# Side-chain replacements in a minibinder against an alpha/beta hydrolase

Target, an alpha/beta hydrolase: MTPIKRILKRAALAALIAGAASLPSFAEDAAKFDTGMIPAPHILFPKEAASGAVVLLSDAGGWTEREDAVARKLSSEKALVIGIDLKAYLAALGRDDGDCVYTVSDIESLSQQVQRAAGSGAYRPPIVAGVGAGGAMALAIAAQSPAATIGRTLAVDPEEGIALTKQLCTPAEKTRKGDRMVYGLTDGALPDPVTVVSSPSASAAGRERVAALAAKHPDVEVQESDEDVYAALSSTLAGYIQQEDEGDNPFGLP

Starting minibinder: SDMERYKELLEEIQEFENEGDFGEDAEEKFEELEDVILRMFGKSDDEDVQYLVGKISDLMEEYKESADDPELTDYYFYALFSQTKELKDFVEHL

Backbone model:
Amino acid sequence: MTPIKRILKRAALAALIAGAASLPSFAEDAAKFDTGMIPAPHILFPKEAASGAVVLLSDAGGWTEREDAVARKLSSEKALVIGIDLKAYLAALGRDDGDCVYTVSDIESLSQQVQRAAGSGAYRPPIVAGVGAGGAMALAIAAQSPAATIGRTLAVDPEEGIALTKQLCTPAEKTRKGDRMVYGLTDGALPDPVTVVSSPSASAAGRERVAALAAKHPDVEVQESDEDVYAALSSTLAGYIQQEDEGDNPFGLP
Amino acid sequence: SDMERYKELLEEIQEFENEGDFGEDAEEKFEELEDVILRMFGKSDDEDVQYLVGKISDLMEEYKESADDPELTDYYFYALFSQTKELKDFVEHL
């Protein structure tokens, strides 16, 4: 049995599922893309032309079936989904030798490559979203982003700061608290629309942090949800994708 | 060629980053790089190329305006360098 036949046997099983092309959505091999420091992202293409793109950050435990369920639901609603295992990503960022890390480079580069591969028309700055630790990371990315780079930021029950003591490259206020870095948002106009959602599970301390953030940055939208964190994440993102599908072009230039 | 000059300028800017020298000398190199980019891609019909070129121009303006604030200068250096590398990689894979 030659190595070629063993390869073809494995590829034949995978190709029977993946080769249909008409499947509603399907995980794409991340090895096709230059992902920077993002380890093995979870990429899902919608069956139809994508209405928008979502960079979905996992919670502290990494990428689980709960993130998979959100990604599949969004993909079924015409979202292109780029899923990031936050635990693995923060570990990779922590090994970087630089004085600070510019995570927006990884996100925008991957989003550009994936959207072009999907053939979905003009590029759309992605929505960056997550729950818990992923919500905190989404806010930290917003603190790092130049204008017109991220389309929207959504954090659901964000934790206080991110579990990475390597600094992000940003002029935003930053405070070390133990093994975490806490970032404010930049002064002045936000680089993109920022929404923070509190679920019924949000702690009193978490709600106080969200209130303080909104007091300092009046443009931050604060919402309450009666859904659990992953349902709130999913339903809010689905709403954003519907808005994009209805012809809203976030960077609106000729 | 302009693409060879593009790559040479990125290597020179990498040396500024390695030394942490984000001031006027680095700014001059980015101005030369922007001129090369505008010659090559300023009238491109590709919407994604035009998007990236537009962001580079906006970041270059912000970088110049940040000269009196070292923390902003450092930040805009990183953002601009990232975007110019992204455009190069993007056009090489068209």

All structures and binding changes described here were predicted computationally, not measured in the laboratory.

1. L59F, in binder helix 3, was predicted to be harmful relative to the starting design, which remained the baseline. Both side chains rested against target P146, and binder E71 gained a salt bridge to target K174, so the contacts did not explain the decline.

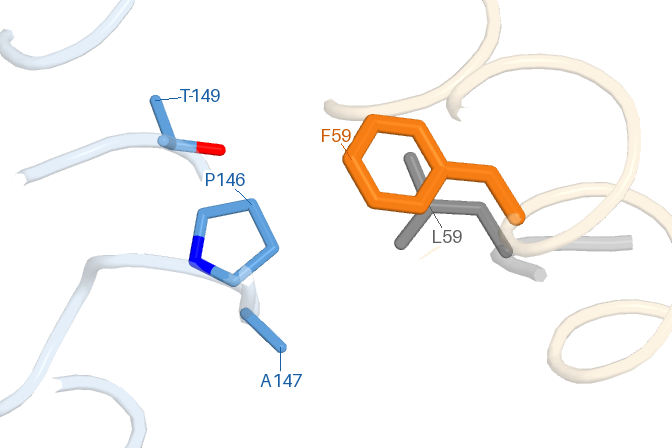
L59F beside target P146, A147 and T149, with the old side chain in gray, the new one in orange and target residues in blue. Throughout, dashed lines are the polar contacts of just the one model drawn; the description keeps to bonds found in a majority of the models.

2. E47D, in helix 3, was expected to reduce affinity and was not kept. Glutamate had lain against target A122, whereas the shorter aspartate only grazed target P254. The lost reach may have mattered, although contacts also rearranged along binder helix 4.

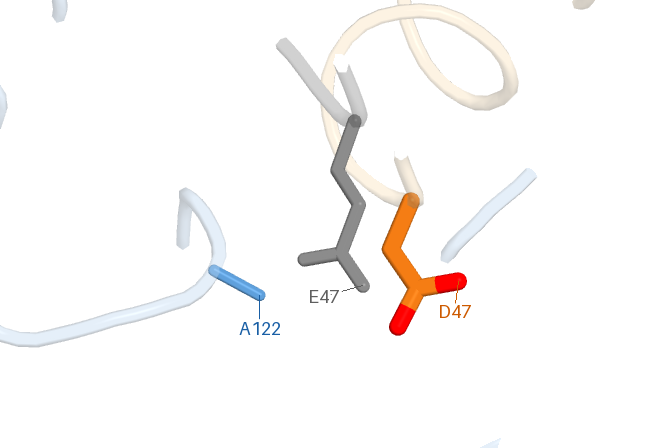
E47D beside target A122.

3. D48T, in helix 3, was predicted to be beneficial. Threonine preserved the hydrogen bond to the backbone of target Y123 and added packing against that residue, plausibly because its methyl group suits an aromatic neighbor better than a carboxylate does. Elsewhere, binder E71, Y75 and Y78 gained contacts with target K174, C169 and Y102, respectively, while binder F90 left target R116. This variant became the baseline.

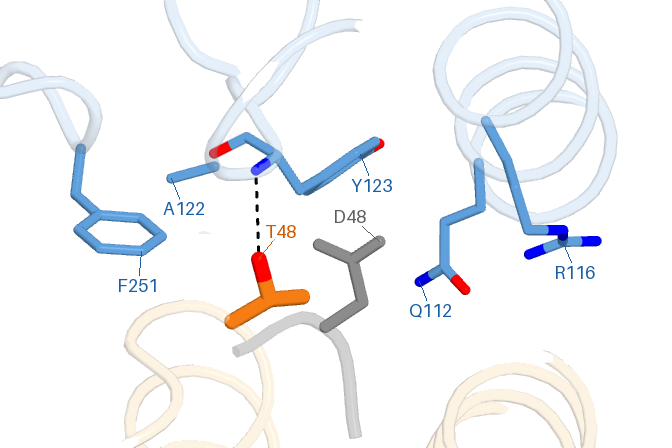
D48T among target Q112, R116, A122, Y123 and F251.

4. E86L + L94E was expected to enhance affinity greatly, and both replacements were carried forward. In helix 4, E86 had touched target S109, whereas leucine spanned target E108, S109 and Q112. At the binder's C terminus, L94 had made no stable contact, and glutamate only brushed target R116. Broader packing and removal of a negative charge near target E108 offered a likely explanation, but neither replacement was tested alone.

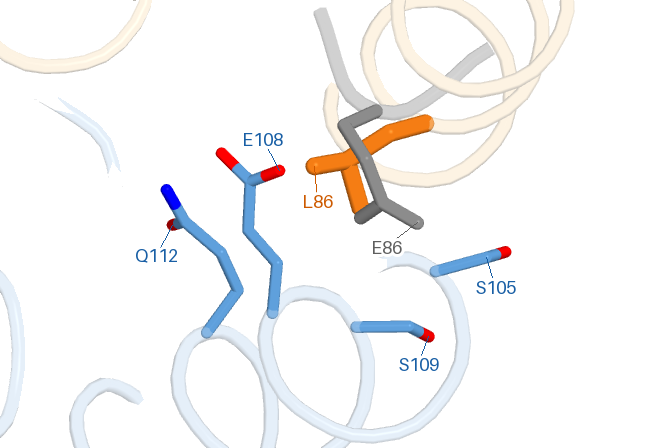
E86L with target S105, E108, S109 and Q112.

5. For L59M + A79W, the predicted effect was strongly negative, and the pair was discarded. Binder L59 in helix 3 had contacted target P146, and binder A79 in helix 4 had sat against target Y102. The variant could not be placed reliably on the target. Tryptophan may have been too large for the space alanine occupied, although a contribution from methionine could not be excluded.

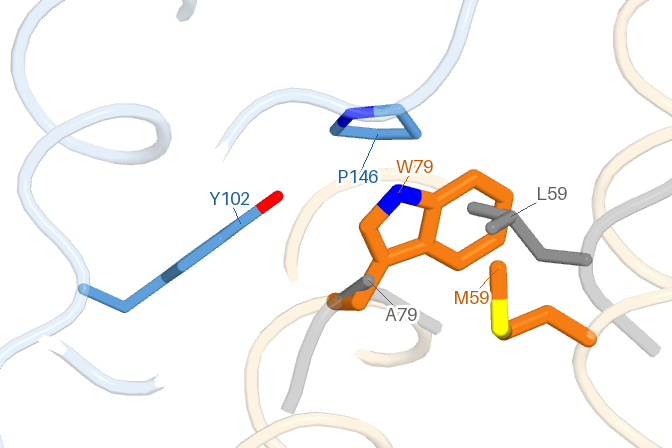
L59M + A79W with target Y102 and P146.

6. Y51E, in helix 3, was predicted to be deleterious. Tyrosine had packed against target Y123 and F251 and formed a hydrogen bond to the backbone of target A148. Glutamate found no lasting partner, suggesting that a smaller, charged side chain suited this largely nonpolar patch poorly. Y51 was retained.

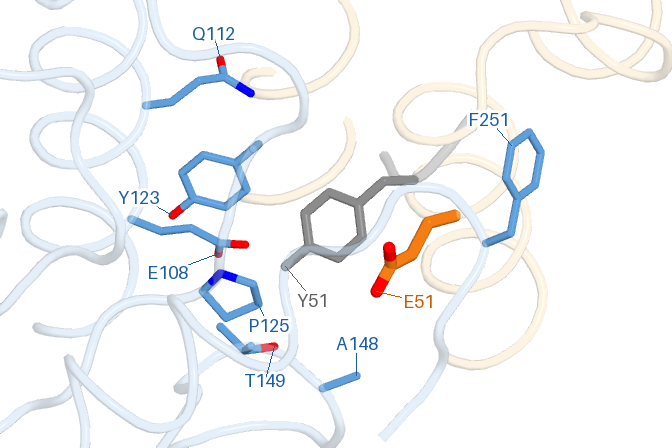
Y51E near target Y123, P125, A148 and F251.

7. Y75T, in helix 4, was expected to reduce affinity sharply and was not adopted. Threonine still touched target P171 but lost both the packing against target Q144 and the hydrogen bond to its backbone. Although threonine also carries a hydroxyl, it was probably too short to bridge the two sites.

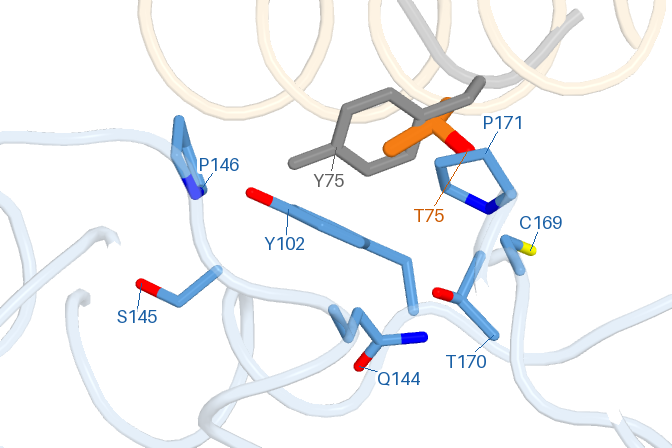
Y75T with target Y102, Q144, P146, C169 and P171.

8. Y78F + S82M, both in helix 4, was predicted to be very harmful, leaving the baseline unchanged. Y78 had lain against target C100, Y102 and C169, whereas phenylalanine held no stable contact. Methionine touched target Y102 and S105 but lacked serine's hydrogen bond to S105. Each replacement removed a hydroxyl, and their effects could not be separated.

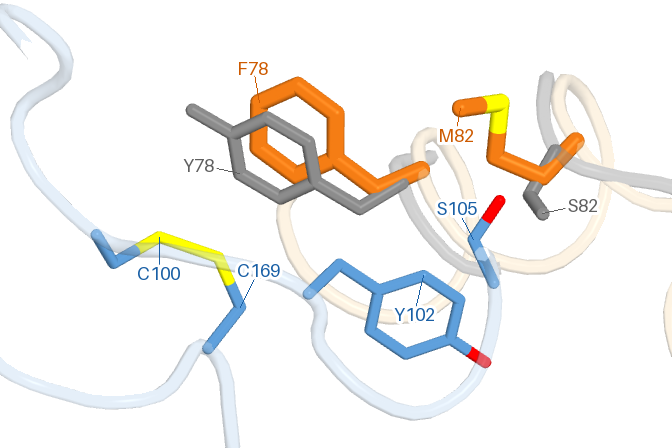
Y78F + S82M beside target C100, Y102, S105 and C169.

9. E47D, now made on the baseline from variant 4, was predicted to be neutral and was not carried forward. Here glutamate only skimmed target A122 and F251, and aspartate made no persistent contact. Unlike in variant 2, the packing against A122 had already gone, so there was presumably little left to lose.

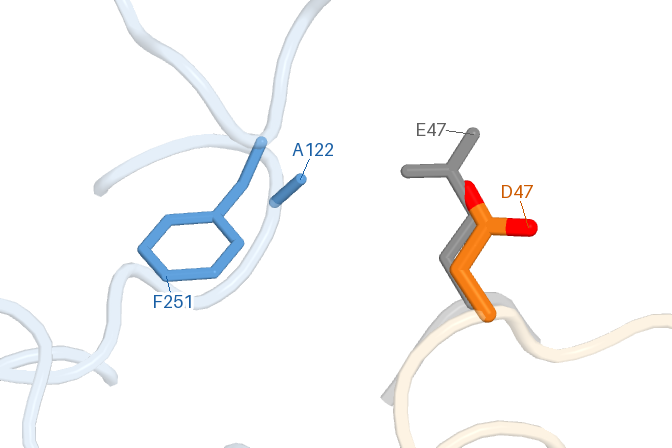
E47D near target A122 and F251.

10. The predicted effect of E47I was negative, so glutamate stayed. Isoleucine turned a marginal contact with target F251 into packing, and binder K55 and F90 gained contacts with target T149 and Q112, respectively. These gains did not account for the outcome.

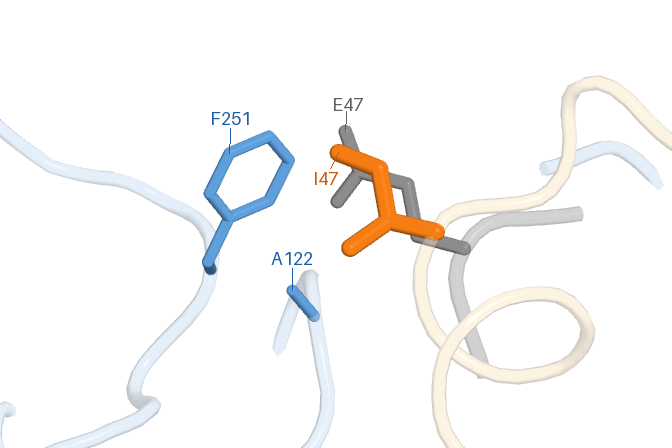
E47I near target A122 and F251.

11. L52Y, in helix 3, was predicted to be helpful. Leucine had scarcely reached target E108 and Q112, whereas tyrosine formed a hydrogen bond to Q112. Its greater length and polar tip probably suited this polar face of the target helix. Among other adjustments, the backbone of binder L86 also bonded to Q112, while binder Y78 and S82 lost some packing. This variant became the baseline.

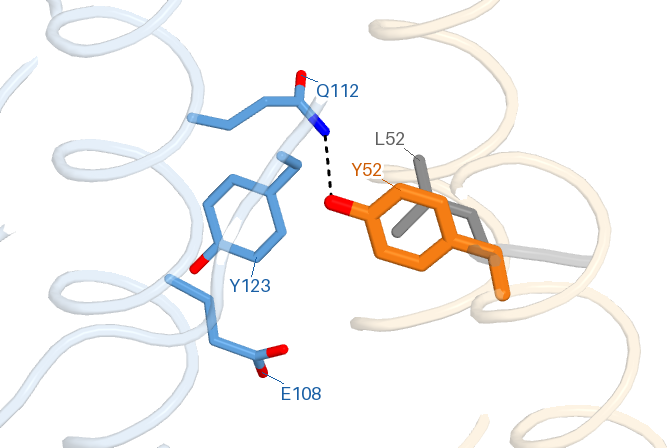
L52Y with target E108, Q112 and Y123.

12. Y52F + E71R was predicted to be strongly deleterious and was dropped. Phenylalanine, lacking the hydroxyl, lost the hydrogen bond to target Q112. In helix 4, arginine replaced the salt bridge between binder E71 and target K174 with two neighboring positive charges. Either change, or both, could have been responsible.

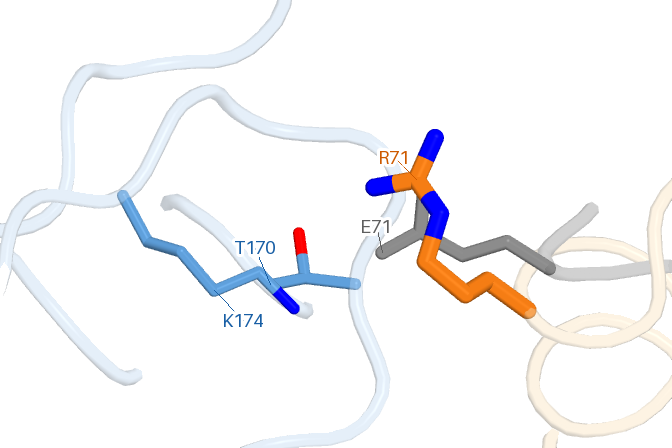
E71R beside target T170 and K174.

13. L86Y, in helix 4, was expected to reduce affinity substantially. Leucine had fitted against target E108 and S109, whereas tyrosine met target Y123 in a shifted binding pose. Binder T48 lost its hydrogen bond to Y123, and binder Y51 lost its packing against target Y123 and P125. The ring was probably too bulky for the original site, and L86 was kept.

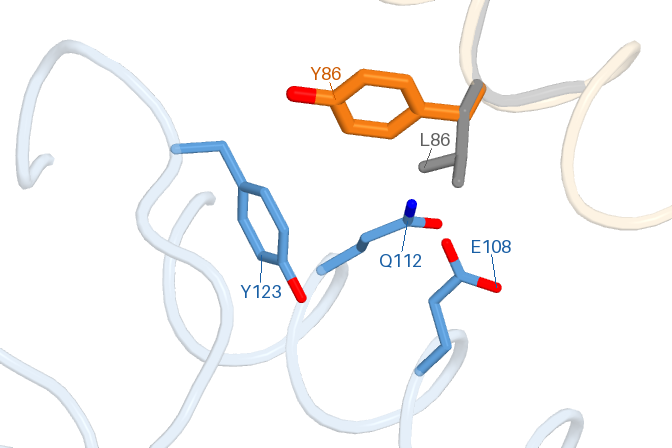
L86Y with target E108, Q112 and Y123, the old binder superimposed on the new pose.

14. For K55Y, in helix 3, the predicted effect was strongly negative. Lysine had formed a salt bridge with target E108 and had both hydrogen-bonded to and packed against target T149. Tyrosine instead lay against target P146 and A147, bonding to the latter's backbone. The binder shifted, and its T48 and Y51 lost contacts with target Y123, suggesting that lysine's charge and flexibility had helped position the helix. K55 was retained.

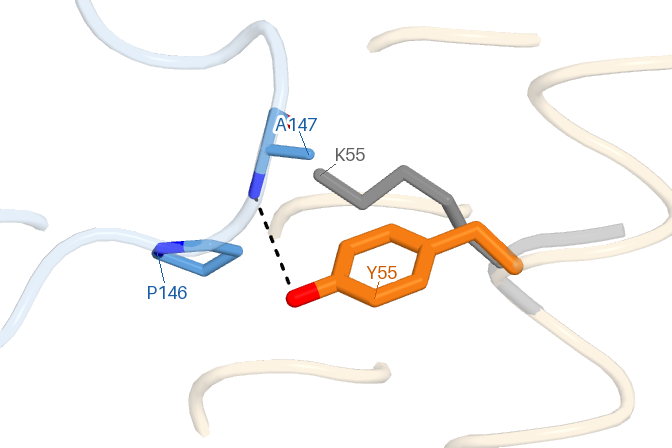
K55Y with target P146 and A147, the old binder superimposed on the new pose.

15. Y51K was predicted to be harmful and was not kept. Tyrosine had packed against target Y123, P125 and L253 and bonded to the backbone of target A148, whereas lysine merely grazed A148. Binder T48 also lost its hydrogen bond to Y123. Together with Y51E, this suggested that the site favored the ring and hydroxyl of tyrosine over a charge of either sign.

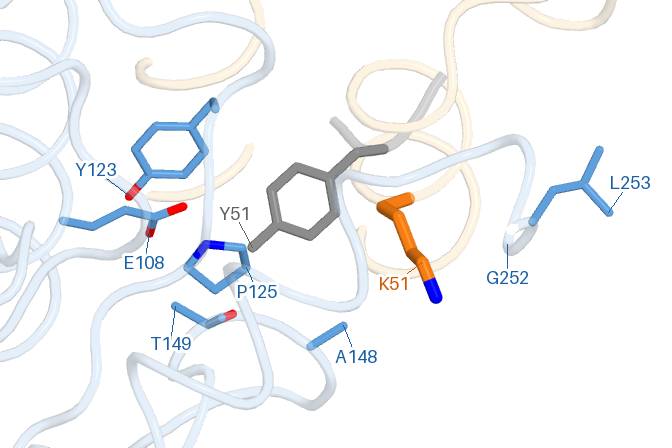
Y51K near target Y123, P125, A148 and L253.

Variant 11 ranked highest overall. It carried D48T + L52Y + E86L + L94E, a combination expected to enhance affinity greatly over the starting design.

Final minibinder: SDMERYKELLEEIQEFENEGDFGEDAEEKFEELEDVILRMFGKSDDETVQYYVGKISDLMEEYKESADDPELTDYYFYALFSQTKLLKDFVEHE

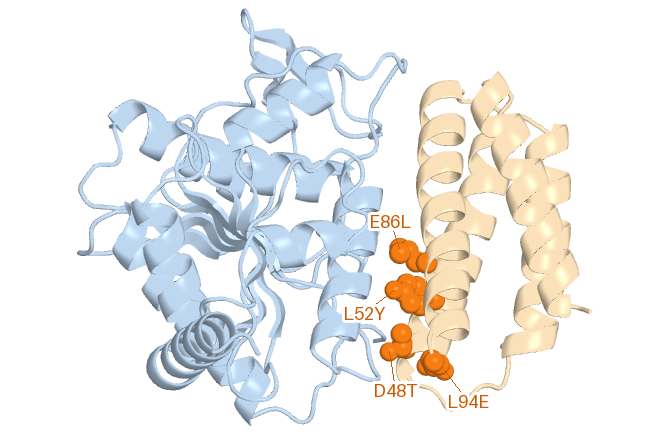
The whole final complex, with the target in pale blue, the binder in pale orange and side chains that differ from the start as orange spheres.

The predictions favored a binder that met this target with helices 3 and 4. On helix 3, they preferred threonine at 48 and tyrosine at 51, each combining packing against target Y123 with a hydrogen bond to the target backbone. They also favored tyrosine at 52 to reach target Q112, lysine at 55 to pair with target E108, and leucine over phenylalanine at 59. On helix 4, they favored tyrosine at 75, spanning target Q144 and P171, and a medium-sized aliphatic side chain, leucine, at 86. Support for binder E71 opposite target K174, a small residue at 79, the hydroxyl-bearing Y78 and S82, and the terminal E94 came only from paired replacements.

The predictions disfavored charged residues at 51, a short side chain at 75 and added aromatic bulk at 55, 59 or 86, and possibly at 79. At the peripheral position 47, neither a shorter acid nor a hydrophobic residue improved on glutamate.